The chemical problem at this site on the DUF6916 domain-containing protein was to cover greasy side chains on exposed strands while also satisfying backbone groups and the polar residues around them. The binder was a nanobody, numbered here sequentially along its chain. All structures and changes in binding came from computation, and none was measured in the lab.

Target sequence: MSDRLSISDFMGHVDPLFRVIRETGETVELRLIEAKPLRLHNAPPAAGEREPFSLIFRGPFQVGLPQQIHSLKHEAFGELTLFLVPLGAEGDPEGTHYQAVFN

Starting nanobody: QVQLQESGGGLVQPGGSLRLSCSASGSTSGIVVLGWYRQALGKQRELVANILIDDYIYYIDSVKGRFTISRDNAKNMVYLQMNSLKPEDTAVYFCNAVVPGPRNPFRQQMYWGQGTQVTVSS

Predicted starting complex, target first:
């Protein structure tokens, strides 16, 4: 397994379906809809520093995931534990959005 | 390893203000989220505010307009300015950091301070 993630790991080849496994055993499907770089204070990265990025997921309106660490599964990445930040609908009629941030 | 140390809690009258501080030390370059949580007696710990590495900020509804989270990256500090305090804000407040795991970057972890008591007397 790679010790470090970059935004390129999510471009072009990634199945967008992630499944949150709740403590009850219930699953909630999240769909990866965007991967974007994060710009920190408009400063260029220091030598050896990687640019952080975020993943934006869409989930169902019927289930609001709280802002905490969640257990997820993905066909290619296996088991994940990610801190998800609820963003609300963001004008998307198909679901509510969540962000995970990486460095 | 990340170590977090809170300060600034205390006893205050309703309508008063407090400023909480949290010092982060150790392997701080990996931190992707800093935040504040609180736990009232007999209740579950709840989020209060988070600030992400890109300065995206989230507050729970009950504190919006009264509390302000901020950070100073040069000093590895995060702050919570609490104004217009109410008795229902009484709780132990915990500083929190989210960091990718050392062996699997898909395994993010939360680190916690020991907490600082805020008491708003009625």
């Amino acid at each position: 397994m790679s010790d470090r993630l970059s935004i390129s790991d999510f471009m072009g080849h990634v199945d967008p379906l992630f499944r949150v496994i709740r403590e009850t055993g219930e699953t909630v499907e999240l769909r990866l809809i965007e991967a974007k770089p994060l710009r920190l204070h408009n400063a260029p990265p220091a030598a050896g520093e990687r640019e952080p990025f975020s993943l934006i997921f869409r989930g169902p309106f019927q289930v609001g995931l709280p802002q905490q660490i969640h257990s997820l599964k993905h066909e290619a990445f296996g088991e994940l534990t990610l801190f998800l930040v609820p963003l609300g609908a963001e004008g998307d009629p198909e679901g509510t959005h969540y962000q995970a941030v990486f460095n | 390893q990340v170590q977090l140390q809170e300060s600034g809690g205390g006893l205050v009258q309703p309508g008063g203000s407090l400023r909480l501080s949290c010092s982060a030390s150790g392997s701080t370059s990996g931190i992707v989220v800093l935040g504040w949580y609180r736990q009232a007696l007999g209740k579950q710990r709840e989020l209060v505010a988070n600030i992400l590495i890109d300065d995206y900020i989230y507050y729970i509804d009950s504190v919006k307009g009264r509390f302000t989270i901020s950070r100073d990256n040069a000093k590895n500090m995060v702050y919570l300015q609490m104004n217009s305090l109410k008795p229902e804000d009484t709780a132990v407040y915990f500083c929190n950091a989210v960091v990718p795991g050392p062996r699997n970057p898909f395994r993010q972890q939360m680190y916690w301070g020991q907490g600082t008591q805020v008491t708003v007397s009625s």

With histidine in place of the binder's Tyr58, in CDR2, the mutant matched the starting design in predicted binding and was not kept. Both rings rested against the target's Gln67, so either apparently sufficed.

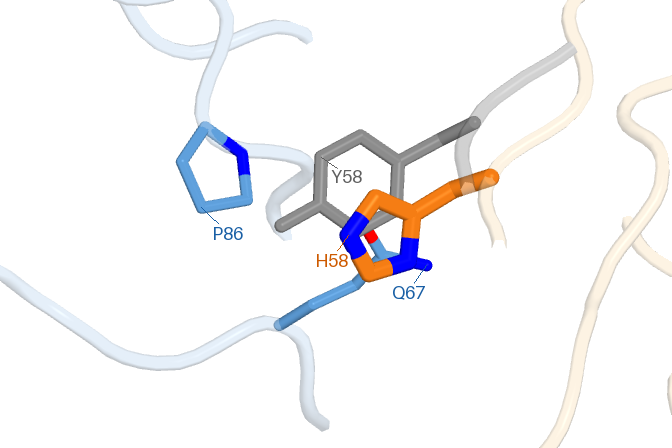
Histidine (orange) in place of Tyr58 (gray), with target residues Gln67 and Pro86 (blue). Throughout, dashed lines are the polar contacts of just the one model drawn; the description keeps to bonds found in a majority of the models.

Per the model, binding after substituting histidine for Gly30 and Ile53, leucine for Asp54 and glutamine for Phe106 fell far below the starting design. No reliable pose emerged. The binder's Ile53 and Phe106 had both covered hydrophobic target patches, where polar replacements plausibly fitted badly, though no substitution could be singled out.

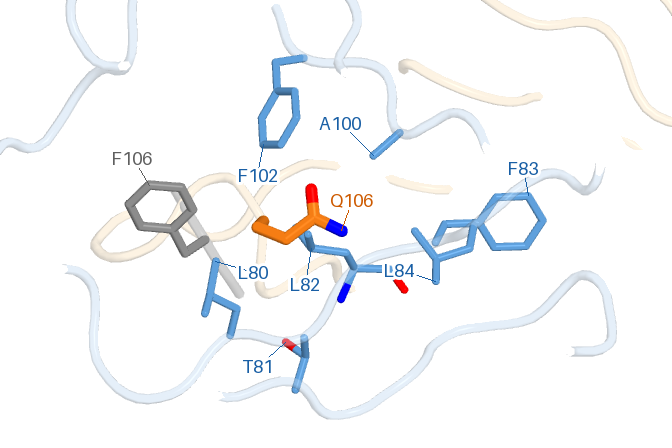
Glutamine in place of Phe106, overlaid on the earlier pose near target Leu80, Leu82 and Phe102.

The mutant with leucine in place of Phe106, in CDR3, was seemingly a stronger binder when modelled, and became the best design so far. Like phenylalanine, leucine nestled among the target's Leu5, Phe10, Phe77, Leu80 and Phe102 and made a backbone hydrogen bond with Thr81. The unchanged contacts did not explain the gain, though a smaller side chain may have fitted more easily.

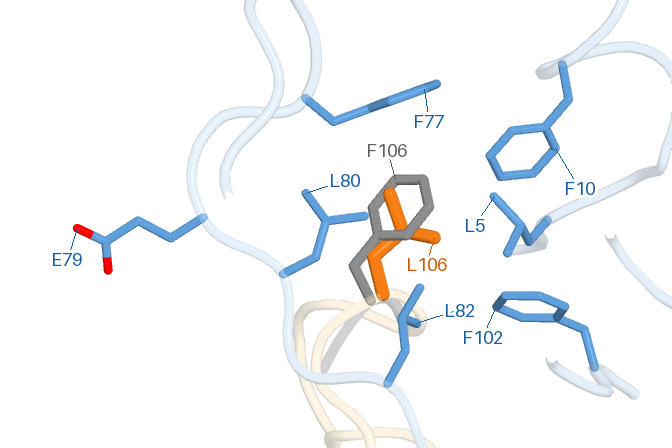
Leucine in place of Phe106, among target Leu5, Phe10, Phe77, Leu80 and Phe102.

With leucine in place of Ser29, histidine of Tyr58, isoleucine of Val98 and phenylalanine of Leu106, predicted engagement faded sharply against the best design so far. Ile98 reached the target's Ile69 and Phe106 its Leu82, but the binder's Met110 left target Phe83. Undoing the earlier leucine gain probably contributed, and the added contacts did not compensate.

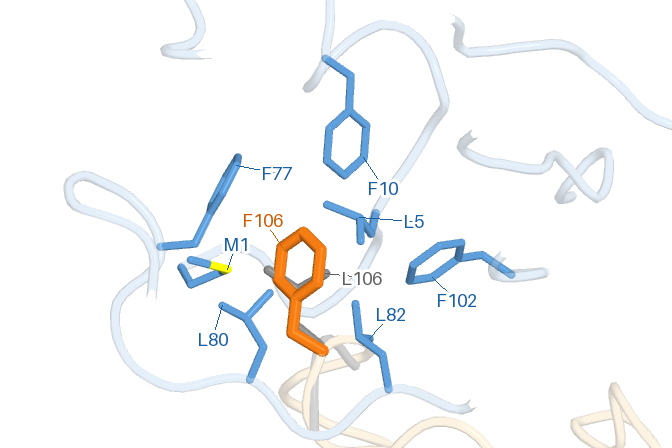
Phenylalanine in place of Leu106, with target Leu5, Phe10, Leu82 and Phe102.

Scoring asparagine in place of Pro100, in CDR3, suggested better binding, and it joined Leu106 in the best design so far. Proline had made no lasting contact, whereas asparagine hydrogen-bonded to the backbone of the target's terminal Asn103. Its small amide seemed well suited to that exposed backbone.

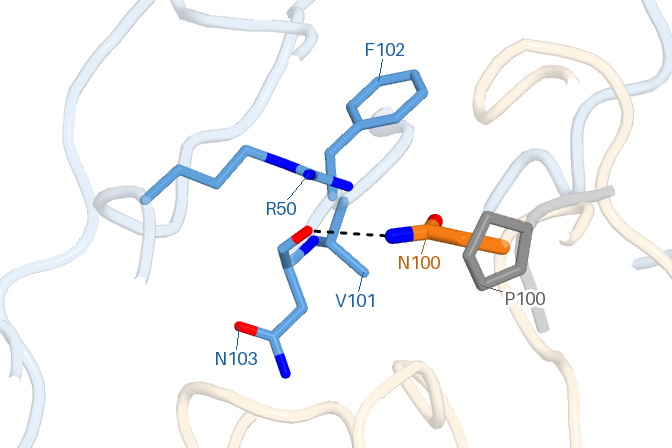
Asparagine in place of Pro100, near target Arg50, Phe102 and Asn103.

With methionine in place of Ile53, tyrosine of Leu106, and leucine of both Arg107 and Gln109, the binder underperformed the best design so far in the prediction. Tyr106 hydrogen-bonded to the target's Asp9 but lost Leu5, Phe77 and Phe102. Its hydroxyl may have drawn the ring out of the hydrophobic pocket, although the other substitutions clouded the cause.

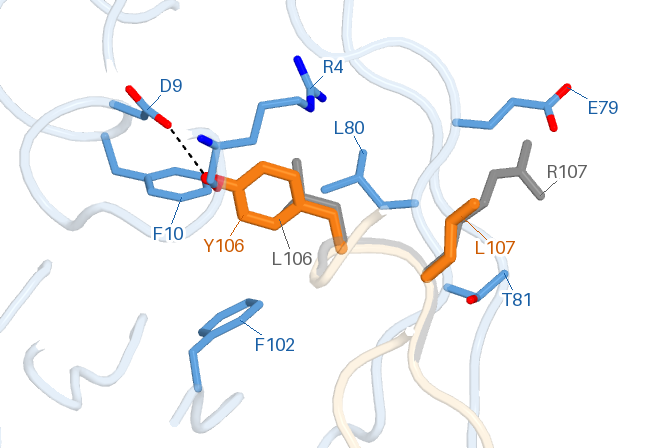
Tyrosine in place of Leu106 and leucine in place of Arg107, with target Asp9, Phe10 and Leu80.

Per the model, binding with only leucine in place of Arg107, in CDR3, moved neither up nor down, so arginine stayed. A salt bridge to the target's Glu79 gave way to packing against Leu80, apparently an even trade.

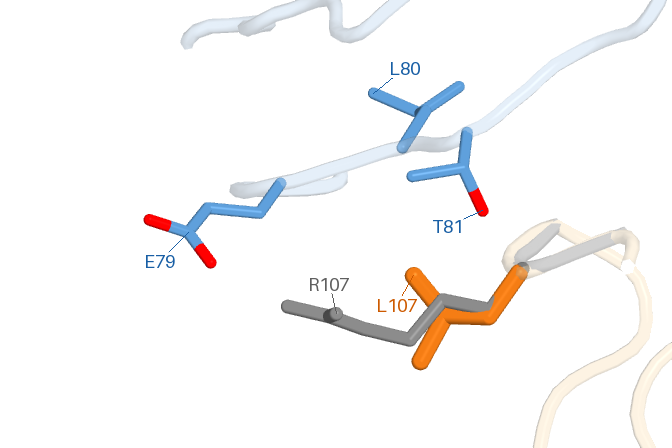
Leucine in place of Arg107, beside target Glu79, Leu80 and Thr81.

The mutant with arginine in place of Gln109, also in CDR3, was seemingly no different as a modelled binder and was set aside. Both side chains only grazed the target's Ile69, leaving the new charge little to act on.

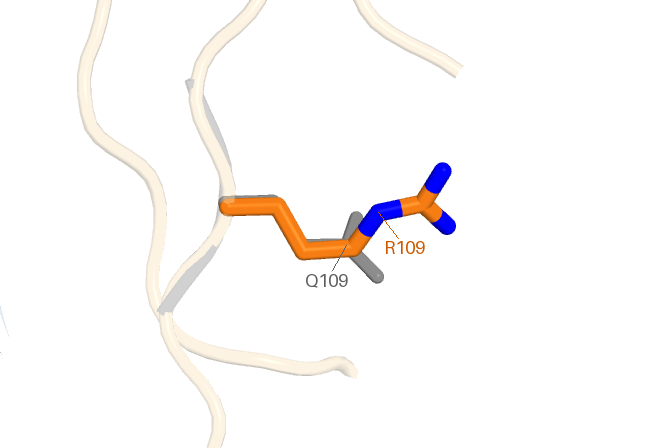
Arginine in place of Gln109, with no target residue near enough to draw.

With glutamine in place of Ser29, phenylalanine of Asn50, leucine of Asp54 and serine of Arg107, predicted engagement dropped far below the best design so far. Phe50 lay against the target's Gln67 and Val85 but gave up a hydrogen bond to Gln67. Contact with target Leu38, the Glu79 salt bridge and the binder's Leu106 contact with target Phe10 also vanished, so the losses may have accumulated.

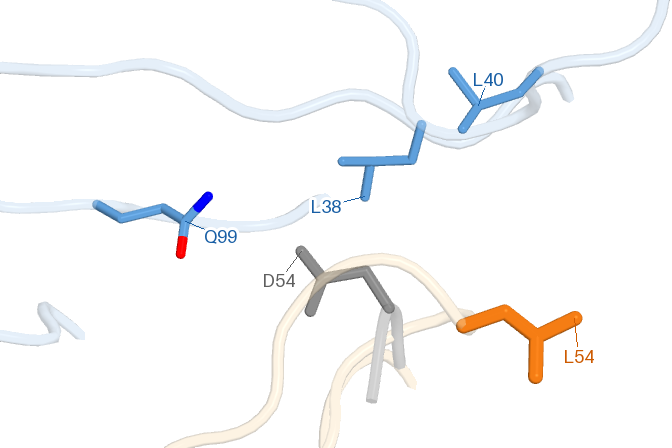
Leucine in place of Asp54, near target Leu38, Leu40 and Gln99.

Scoring methionine in place of Arg107 suggested unchanged binding, and it was not adopted. Methionine leaned on the target's Leu80 and Thr81, again implying that nonpolar contact could replace the salt bridge.

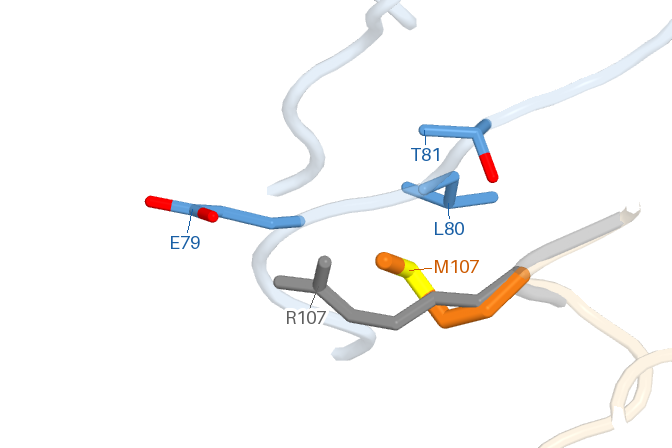
Methionine in place of Arg107, beside target Glu79, Leu80 and Thr81.

With phenylalanine in place of Val32, in CDR1, the binder was predicted to underperform the best design so far. Valine had touched the target's Val101, Phe102 and Asn103. The ring kept only Val101 of these and reached Phe83, while the binder's Leu52 lost target Val101, suggesting that the bulk disturbed a snug fit.

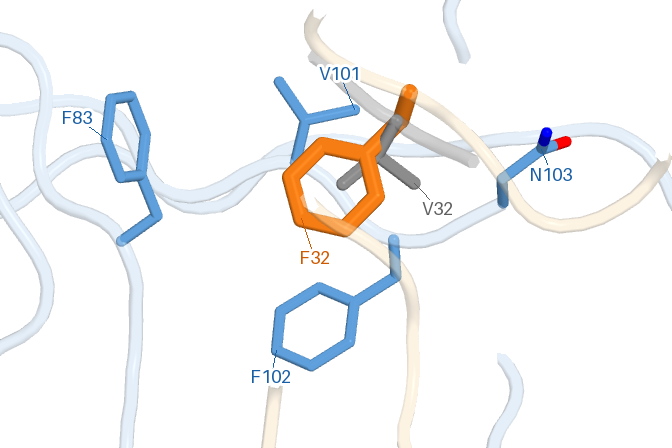
Phenylalanine in place of Val32, with target Phe83, Val101, Phe102 and Asn103.

Per the model, binding after substituting alanine for Val33, leucine for Ile53, tryptophan for Tyr58 and leucine for Arg107 moved upward, and all four entered the best design so far. Leu53 exchanged the target's Leu38 for Pro52 while retaining Leu40, Val101 and Asn103. Ala33 largely withdrew from target Phe83, Trp58 merely brushed target Gln67, and Leu107 met target Leu80. Leu107 alone had been neutral, and the gain could not be assigned to any one substitution.

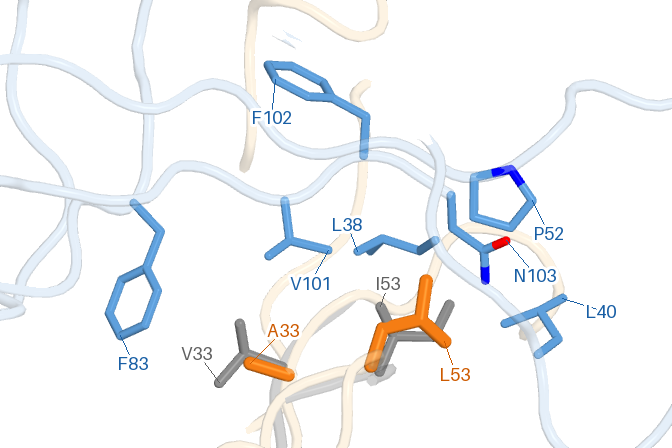
Leucine in place of Ile53 and alanine in place of Val33, with target Leu40, Pro52, Phe83 and Val101.

The mutant with tyrosine in place of Ala33, in CDR1, was seemingly a weaker binder when modelled, so alanine stayed. Tyrosine gained packing with the target's Phe83 and Val101 and a hydrogen bond to Gln99. However, the binder's Val32 lost target Phe102 and Asn103, and its Asn50 lost the bond to target Gln67. The ring probably displaced its neighbours.

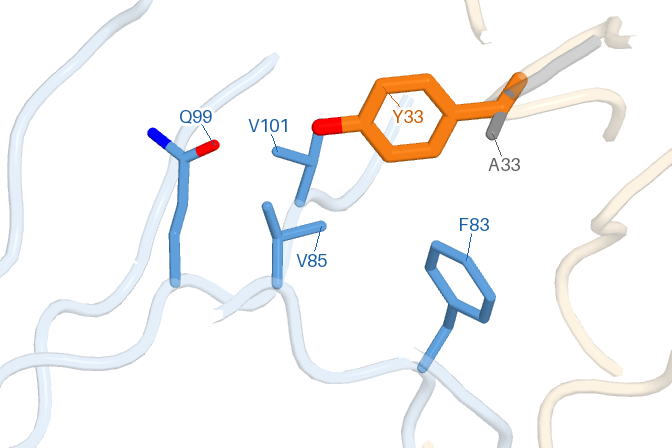
Tyrosine in place of Ala33, with target Phe83, Val85, Gln99 and Val101.

With leucine alone in place of Asp54, in CDR2, engagement likely faded relative to the best design so far, according to the model. Aspartate had touched the target's Leu38 and hydrogen-bonded to Gln99. Leucine held neither contact, suggesting that the position needed a hydrogen-bond acceptor despite its greasy neighbour.

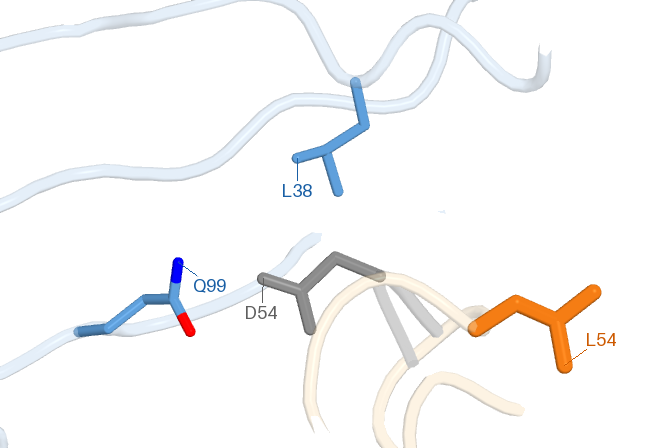
Leucine in place of Asp54, near target Leu38 and Gln99.

Scoring alanine in place of Val32, glutamate of Asn50, leucine of Tyr56 and isoleucine of Leu106 suggested far poorer binding than the best design so far. The model found no dependable pose, leaving the cause unresolved. Every replaced residue had contacted the target, including the binder's Tyr56, which had covered target Val85 and Leu87.

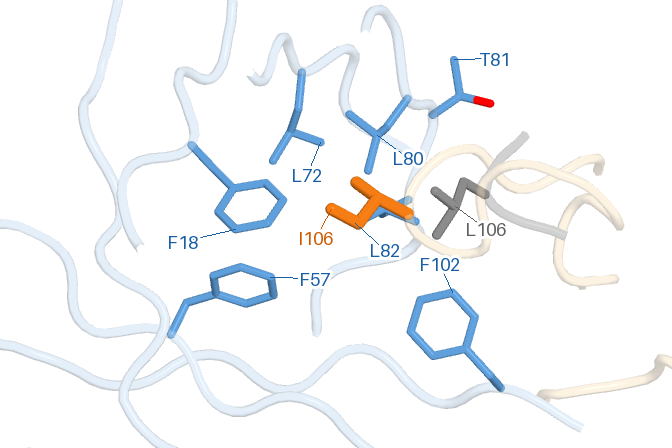
Isoleucine in place of Leu106, overlaid on the earlier pose near target Leu80, Leu82 and Phe102.

With tyrosine in place of Asn100, the binder underperformed the best design so far by a wide predicted margin. Tyrosine still bonded to the target's Asn103 backbone and added packing and a hydrogen bond with Arg50. Yet the binder's Ile31 and Val32 both lost hold of that Asn103, so the ring may have pushed CDR1 off the target's terminus.

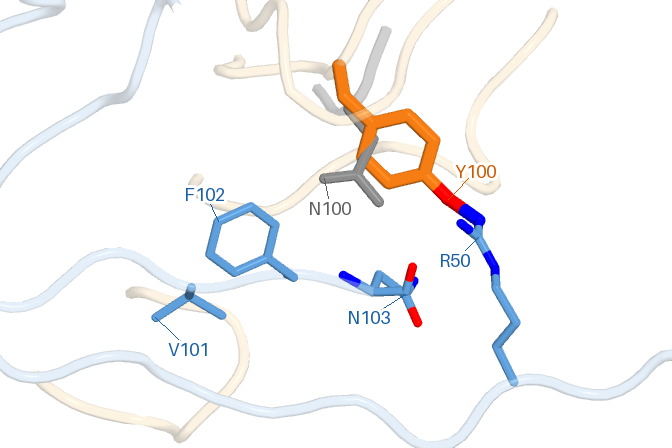
Tyrosine in place of Asn100, with target Arg50 and Asn103.

Per the model, binding with isoleucine in place of Leu107 moved neither up nor down, and leucine remained. Both rested on the target's Leu80, where branching seemed unimportant.

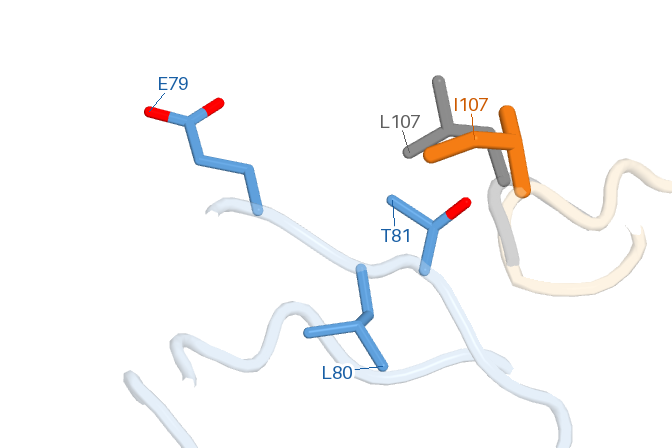
Isoleucine in place of Leu107, beside target Glu79, Leu80 and Thr81.

The best design overall carried Ala33, Leu53, Trp58, Asn100, Leu106 and Leu107. It had a confidently modelled interface and was predicted to bind far better than the starting nanobody.

Final nanobody: QVQLQESGGGLVQPGGSLRLSCSASGSTSGIVALGWYRQALGKQRELVANILLDDYIWYIDSVKGRFTISRDNAKNMVYLQMNSLKPEDTAVYFCNAVVNGPRNPLLQQMYWGQGTQVTVSS

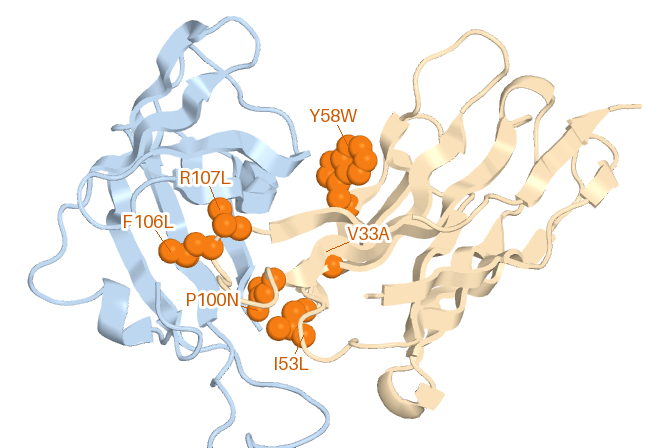
The final complex, with the target pale blue, the binder pale orange and the substituted side chains as orange spheres.

The predictions favored a binder anchored through CDR3, with leucine rather than an aromatic at 106 in the pocket lined by the target's Leu5, Phe77, Leu80 and Phe102. The binder's Leu106 and Gln108 paired with the target's Thr81 backbone, while its Val98 and Met110 covered target Phe83. Aliphatic side chains at binder positions 32, 52 and 53 surrounded target Val101. Small polar residues suited binder positions 100 and 54, with asparagine bonding to the target's Asn103 backbone and aspartate to its Gln99. Binder positions 58, 107 and 109 tolerated some variety. The substitutions to avoid were leucine at 54 and bulky rings at 32, 33 and 100, where new contacts came at the expense of neighbouring ones.